Target, pyruvate synthase subunit PorC from Methanosarcina barkeri: MKEIRIHGRGGQGSVTAAEMLSVAAFEDGKFSQAFPAFGVERRGAPVQAFTRINNNPIRLRSQVYTPDYVIVQDATLLETVDVASGVKDDGIIIVNTTENPESLKLNTKARVMTVDATKVAMDIIGVPIVNTVLLGAFAGATGEINVESIQHAIRARFSGKVGEKNANAIQKAYKLIRGEEA

Starting binder, a 122-residue nanobody (VHH): QVQLVESGGGVVQPGRSLRLSCAASGFTGTILLMGWYRQAPGKQRELVASIHVAEGDTNYADSVKGRFTISRDNSKNTMYLQMNSLKPEDTAVYYCATLVRDDVSGDTDMHWGQGTQVTVSS

This is the structural model for those sequences.
Amino acid sequence: MKEIRIHGRGGQGSVTAAEMLSVAAFEDGKFSQAFPAFGVERRGAPVQAFTRINNNPIRLRSQVYTPDYVIVQDATLLETVDVASGVKDDGIIIVNTTENPESLKLNTKARVMTVDATKVAMDIIGVPIVNTVLLGAFAGATGEINVESIQHAIRARFSGKVGEKNANAIQKAYKLIRGEEA
Amino acid sequence: QVQLVESGGGVVQPGRSLRLSCAASGFTGTILLMGWYRQAPGKQRELVASIHVAEGDTNYADSVKGRFTISRDNSKNTMYLQMNSLKPEDTAVYYCATLVRDDVSGDTDMHWGQGTQVTVSS
Repeated sequence: MKEIRIHGRGGQGSVTAAEMLSVAAFEDGKFSQAFPAFGVERRGAPVQAFTRINNNPIRLRSQVYTPDYVIVQDATLLETVDVASGVKDDGIIIVNTTENPESLKLNTKARVMTVDATKVAMDIIGVPIVNTVLLGAFAGATGEINVESIQHAIRARFSGKVGEKNANAIQKAYKLIRGEEA
Repeated sequence: QVQLVESGGGVVQPGRSLRLSCAASGFTGTILLMGWYRQAPGKQRELVASIHVAEGDTNYADSVKGRFTISRDNSKNTMYLQMNSLKPEDTAVYYCATLVRDDVSGDTDMHWGQGTQVTVSS
């Protein structure tokens, strides 16, 4: 069982990102579920979404308290939210930021990784929509889901040129976090 | 209550064809994906084919590409798997599966059927 917690602000598409991980996991032949944290999403407020991935059926319906992986869509959350809360010691935290992982000073034994997903989104998509781009970084950092399956889920969700731009940005983020930038 | 019922399995000779059906009912949300998994004795379950419900995009395992075709009836929550040029290594229990979003809670979860046996042997 692998558990993912996504931190964002209202309007940043955290639930959509969690759902897309679930779709991609299904195509990798895994069992999956995705769900938002309780409450109504409000623009600008801190929000959470979750994905579970397993090789066997998932019967669990509880909140995610001890995530294996954390994705932080907006680095301003680090000032007010303990994004590392409950993360396993062998876990990974991926933060959308221009800063180096060491400068974030997160209190965790988990590996902290960073990517400037906002720049990738601006360069390739033309708007600062990072929720999809960070899924590419997730695939690259963790290897839990094939990046091609994430790209397929994106093209099915967003048709035409929008889908292709998002798929390209996902591939770029994948390569960046792996150190394979061409 | 979500129910998935597979049919169309059986015993066939190599090179023959079978068509599997999956009837889905009891959904209270949006079906995102439908697919077929298979599990041979002593092996891990594998995804064989999937279809994105809204867009109609399909995906196939390399081992079945060009031989199997997934399709869906737009007016019914019924999915099909056309299996051509069957080989002994296609012998498995075939499971229908769906990924469904509850439009009220935003929860996404998988459902699957009891399976149908496909046996390819001389």

The site on the target combined a helix carrying Val15, Glu19, Ser22, Val23, Phe26 and Glu27, a strand running from Phe31 to Pro36, and a second helix carrying His152 and Ala156, with neighbouring loops at the margins. In the starting complex, binder Leu33, Tyr37, Leu47, Ala97, Leu99 and Met110 surrounded target Phe26. CDR2 faced target Glu27 and Ala156, and part of CDR3 lay along the strand. Residues are numbered sequentially along each chain, without an antibody numbering scheme.

All structures and outcomes were computed rather than measured, with each mutation's effect inferred from a model's assessment of the predicted interface. Each design was built on the best one so far, the incumbent, and compared with it.

In the presence of His52→Val, predicted binding to the target appeared diminished. In CDR2, binder His52 had hydrogen-bonded to target Glu27 and rested against both that residue and Ala156. Valine kept only the Ala156 contact. Binder Ser50 and Asn59 picked up hydrogen bonds to target Glu27, the latter to its backbone, but these apparently did not make up for replacing a polar ring with a short, nonpolar side chain. The starting design remained the incumbent.

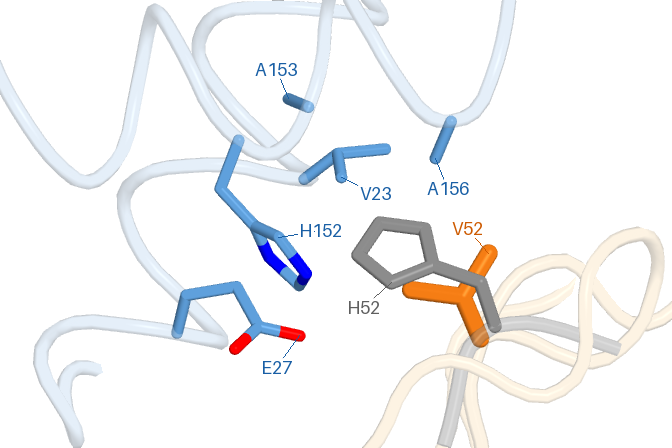
His52→Val, with the old side chain in gray, the new one in orange, and target Val23, Glu27, His152, Ala153 and Ala156 in blue. Each close-up shows one of several predicted models, with close polar atoms joined by dashes; a bond that most other predictions lack is treated as absent in the text.

Per the model, Ser50→Met probably left recognition of the target intact. This CDR2 serine had only grazed target Phe26 and Glu27, whereas the longer methionine settled against Glu27. Contacts were added elsewhere, including binder Leu32 with target Val23, but binder Tyr37 lost its hold on target Phe26 and binder Arg45 left target Phe31. The gains and losses may have cancelled, and the mutation was not kept.

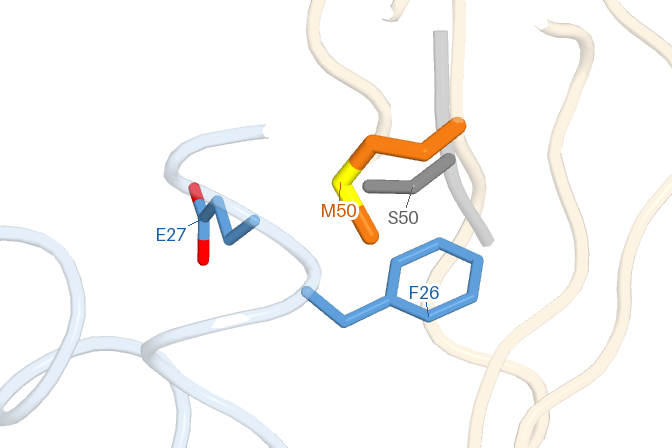
Ser50→Met beside target Phe26 and Glu27.

The takeaway for Thr108→Trp was that predicted binding deteriorated sharply. In CDR3, binder Thr108 had lain against target Ala34, joined to it by a hydrogen bond between their backbones. Tryptophan preserved both interactions and added contact and a hydrogen bond with target Glu19. However, binder Leu32 and Arg101 no longer packed against that glutamate, suggesting that the bulky indole won its place by crowding its neighbours. The design was set aside.

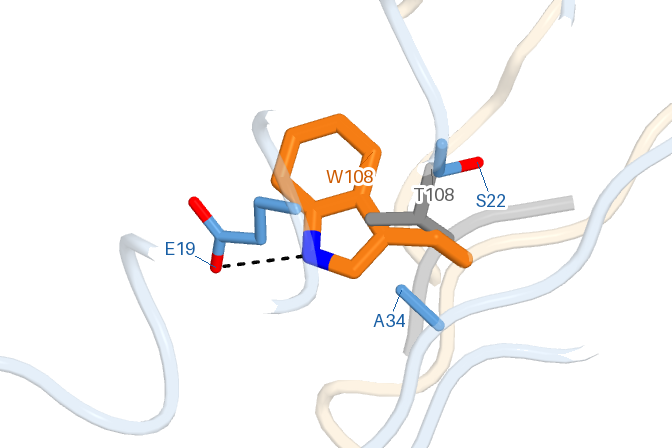
Thr108→Trp with target Glu19, Ser22 and Ala34.

With Gly106→Leu + Thr108→Val, modelled binding appeared unaffected. Binder Gly106, also in CDR3, had made little contact, while leucine reached the nonpolar side chains of target Val15 and Pro36. Val108 retained the backbone hydrogen bond to target Ala34 and also touched Glu19. Against these additions, binder Asp109 lost its salt bridge to target Arg61, and binder Arg101 lost its packing with target Glu19. The separate effects of the mutations could not be read from this design, which was not carried forward.

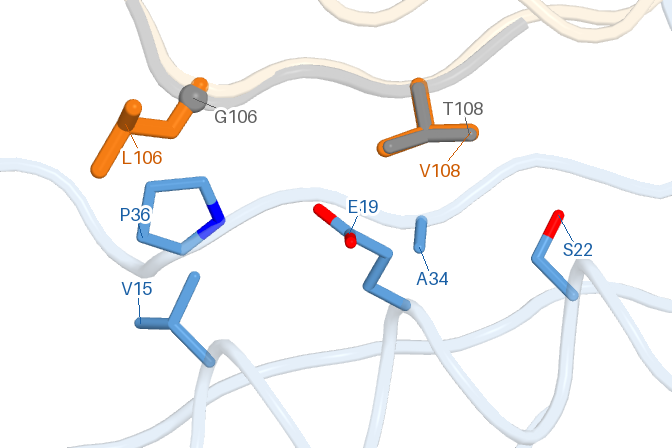
Gly106→Leu + Thr108→Val among target Val15, Glu19, Ser22, Ala34 and Pro36.

According to the model, Asn59→Met probably made little difference to recognition. Binder Asn59, in CDR2, had sat at the fringe of target Glu27 and His152. Methionine made closer contact with Glu27, although a nonpolar chain offers little to a carboxylate. Packing was lost between binder Arg101 and target Glu19, and between binder Trp112 and target Pro57. The incumbent stood.

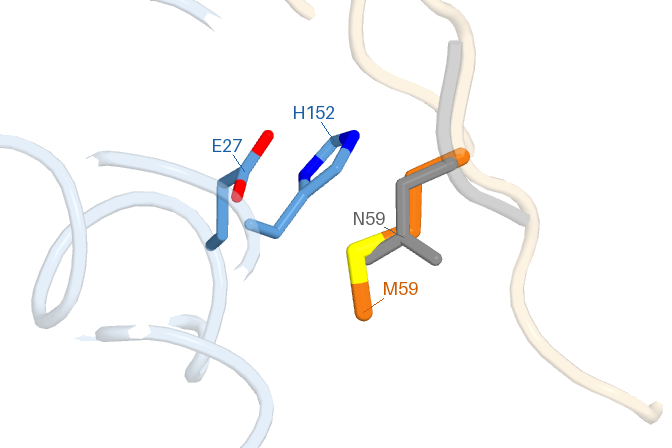
Asn59→Met near target Glu27 and His152.

For His52→Leu + Thr108→Val, the upshot was that predicted binding held steady. Binder Leu52 gave up the hydrogen bond to target Glu27 and leaned on target His152 and Ala156. Val108 again added target Glu19 to the existing Ala34 contacts, and binder Leu32 reached target Val23. Leucine may have replaced histidine better than valine had, or a benefit at position 108 may have masked a cost at 52. Neither mutation was retained from this design.

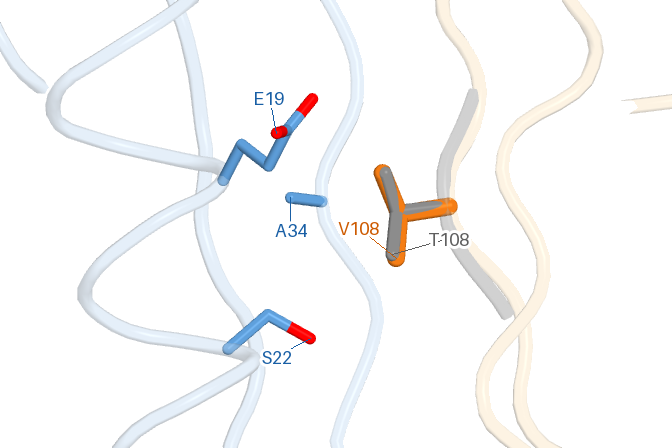
Thr108→Val shown against target Glu19, Ser22 and Ala34.

In the presence of Leu32→His + Thr108→Phe, computed binding appeared greatly diminished. In CDR1, binder Leu32 had rested on target Glu19, but histidine found no stable partner. Phe108 kept the backbone hydrogen bond and spread across target Glu19, Ser22, Val23 and Ala34. Meanwhile, binder Leu99, Tyr37 and Arg45 lost their packing with target Ser22, Phe26 and Phe31, respectively. This resembled the crowding suspected with tryptophan, though the loss of Leu32 could also have contributed. The pair was dropped.

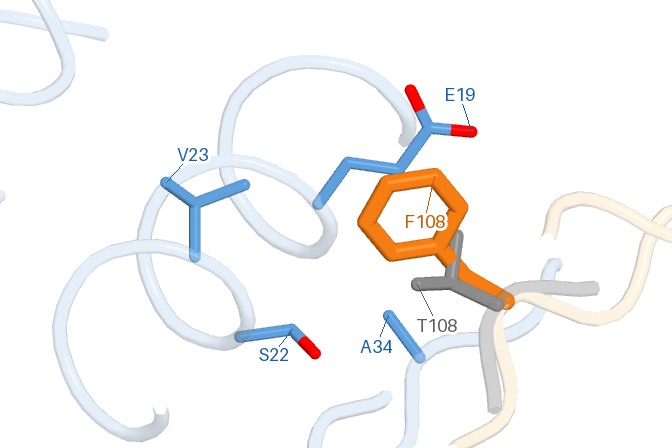
Thr108→Phe with target Glu19, Ser22, Val23 and Ala34.

Per the model, His52→Leu + Asp57→Ser probably impaired recognition slightly. Binder Leu52 once more contacted target His152 and Ala156 without bonding to Glu27. Nearby in CDR2, Ser57 lay against target His152, which the aspartate had only skimmed. The framework lost the contacts of binder Arg45 with target Phe31 and binder Trp112 with target Pro57. The small decline could not be assigned to either mutation, but it was consistent with His52 being useful. The starting design was still the incumbent.

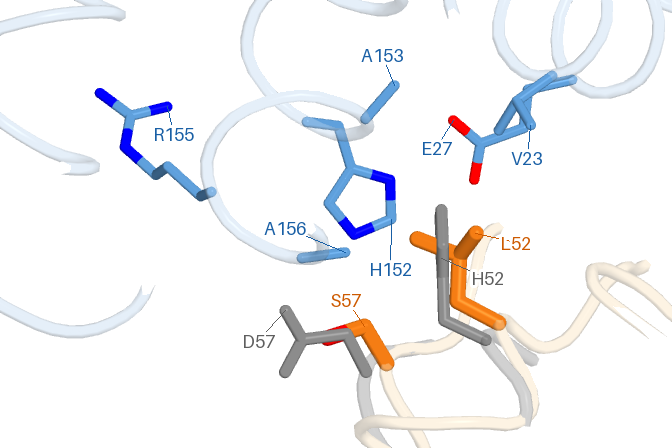
His52→Leu + Asp57→Ser with target Val23, Glu27, His152, Ala153, Arg155 and Ala156.

The takeaway for Glu55→Asp + Thr108→Val was that predicted binding improved slightly. In CDR2, Asp55 kept the negative charge and the contact with target Ala156 on a shorter side chain. Val108, similar in size to threonine but nonpolar, touched target Glu19 while preserving the backbone pairing with Ala34. Binder Leu32 gained target Val23 and binder Asp109 hydrogen-bonded to target Gln33, while binder His52 lost its packing against target Glu27. Valine plausibly fitted without crowding, but neither mutation was tested alone, so the credit belonged to the pair. This design became the incumbent.

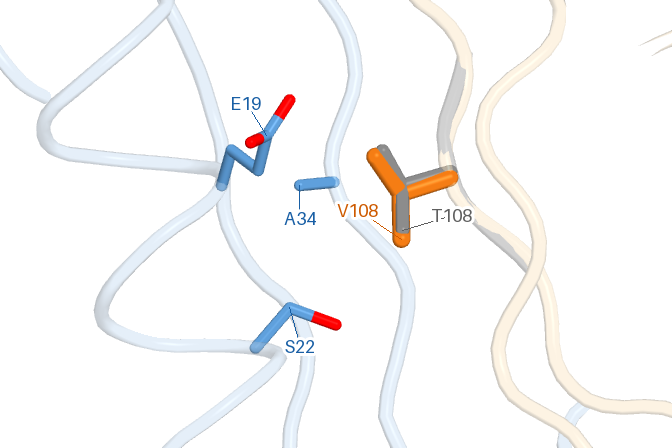
Thr108→Val alongside target Glu19, Ser22 and Ala34.

With Gly106→Leu added, modelled binding appeared slightly enhanced. The glycine had only brushed target Ala34, Phe35 and Pro36. Leucine extended onto target Val15 and Pro36, probably covering a little more hydrophobic surface, although the hydrogen bond from binder Asp109 to target Gln33 disappeared. The same leucine had brought no net gain when paired with Val108 in the Glu55 background, so its benefit seemed small and possibly dependent on context. It was carried forward.

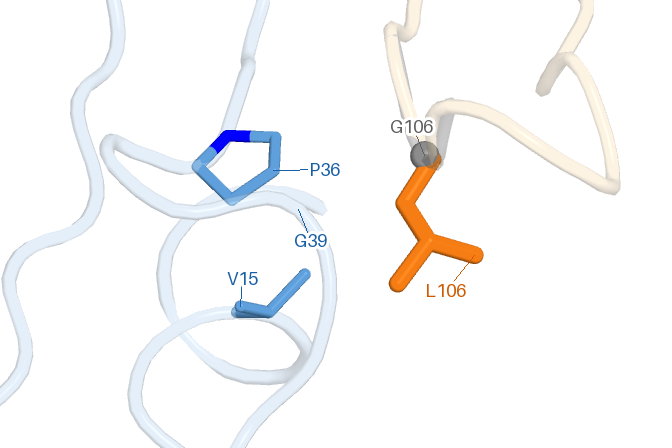
Gly106→Leu with target Val15, Pro36 and Gly39.

The model indicated that Asp107→Ile probably left recognition intact. In the incumbent, this CDR3 aspartate made only glancing contact with target Ala34, Phe35 and Pro36, and isoleucine did no more. Binder Asn59 gained a hydrogen bond to the backbone of target Glu27 without evident benefit. Added hydrophobicity seemed of little use where the side chain hardly met the target, and Asp107 stayed.

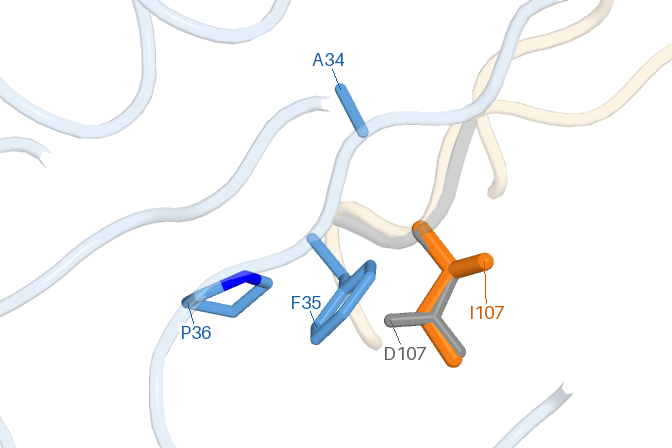
Asp107→Ile near target Ala34, Phe35 and Pro36.

For Leu33→Ile, the result was that predicted binding improved. In the incumbent, this CDR1 leucine had contacted target Val23 and Phe26. Isoleucine held both and also reached Glu27, as leucine had in the starting complex. Binder Leu47 came against target Phe26 while binder Tyr37 ceased to pack there. Because the two isomers share their size and nonpolar character, the gain probably came from shape, with branching nearer the backbone suiting this face of the helix. The design became the incumbent.

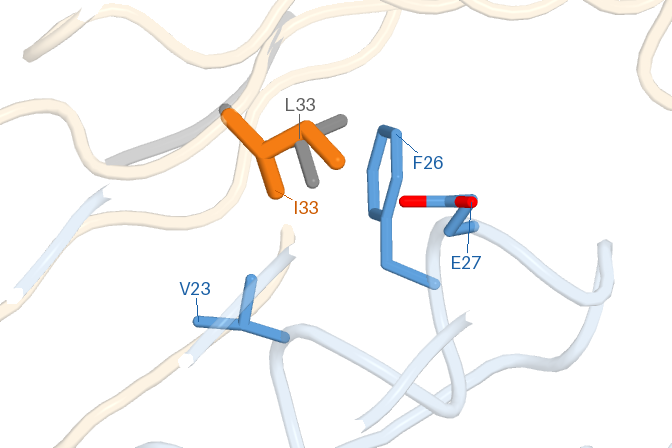
Leu33→Ile with target Val23, Phe26 and Glu27.

In the presence of Val108→Phe, predicted binding appeared diminished. Phenylalanine touched the same target residues as valine, Glu19 and Ala34, and kept the backbone hydrogen bond. Binder Tyr37 regained its packing and a hydrogen bond with target Phe26, but binder Leu47, His52 and Arg101 lost packing with target Phe26, His152 and Glu19, respectively. This single mutation isolated a cost of phenylalanine at position 108, probably because the ring disturbed the fit elsewhere. Val108 was retained.

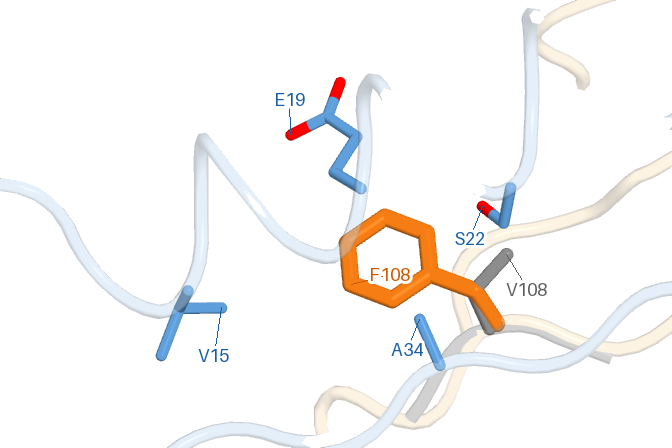
Val108→Phe among target Val15, Glu19, Ser22 and Ala34.

Per the model, Asn59→Lys probably left recognition unchanged. By now binder Asn59 both touched and hydrogen-bonded to target Glu27. Lysine kept the contact and replaced the hydrogen bond with salt bridges to target Glu27 and Asp28. Binder Asp107 also paired with target Arg61, while binder Trp112 left target Pro57. Surface salt bridges often repay little more than the cost of removing water from their charges, which may explain the flat result. The mutation was not kept.

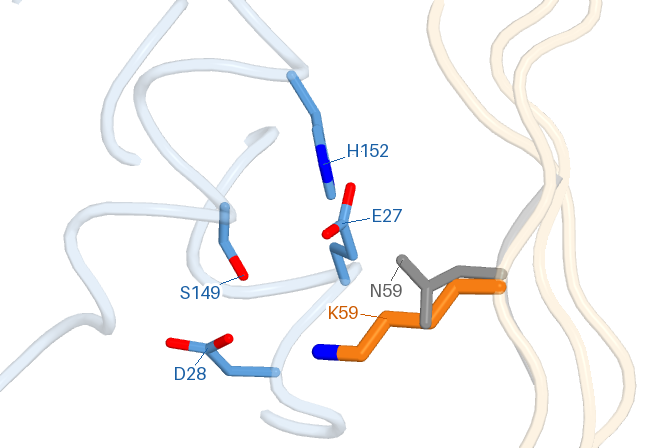
Asn59→Lys with target Glu27, Asp28, Ser149 and His152.

The best design of the series carried Leu33→Ile + Glu55→Asp + Gly106→Leu + Thr108→Val. It ranked far above the start in predicted binding, and its interface was modelled with confidence.

Its sequence: QVQLVESGGGVVQPGRSLRLSCAASGFTGTILIMGWYRQAPGKQRELVASIHVADGDTNYADSVKGRFTISRDNSKNTMYLQMNSLKPEDTAVYYCATLVRDDVSLDVDMHWGQGTQVTVSS

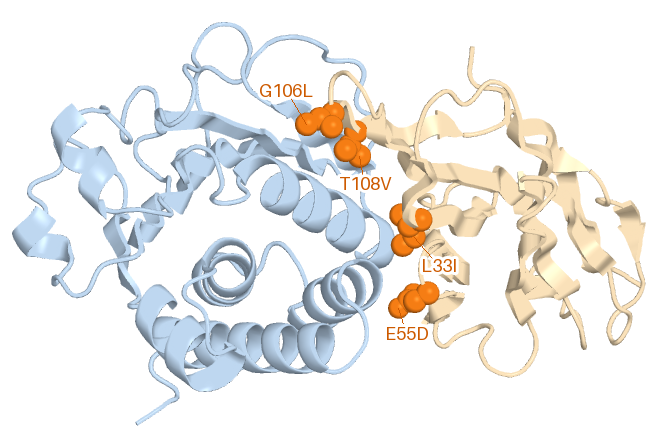
The whole final complex, with the target in pale blue, the binder in pale orange, and the side chains of binder Ile33, Asp55, Leu106 and Val108 as orange spheres.

Taken together, the predictions favored a hydrophobic centre over target Val23 and Phe26, supplied by binder Ile33, Leu47, Ala97, Leu99 and Met110, with isoleucine preferred to leucine at 33. Beside it, the best design placed binder Trp112 on target Phe31 and Pro57, and binder Leu32 on target Glu19 and Val23. It also kept salt bridges from binder Arg101 to target Glu19 and from binder Asp109 to target Arg61. Most of these positions were never varied, so their importance rested on modelled contacts alone.

Along the target strand, the predictions favored a compact residue such as valine at binder position 108, with its backbone bonded to target Ala34, and more weakly a leucine at 106 reaching target Val15 and Pro36. In CDR2 they favored a histidine at 52 able to hydrogen-bond to target Glu27, while Asp55 was supported only in combination with Val108. Longer side chains at binder positions 50 and 59, a positive charge at 59 and a hydrophobe at 107 offered no expected gain. The changes to avoid were a short nonpolar replacement for His52 and, above all, a large aromatic at 108, where contacts made by the ring came with losses across the rest of the interface.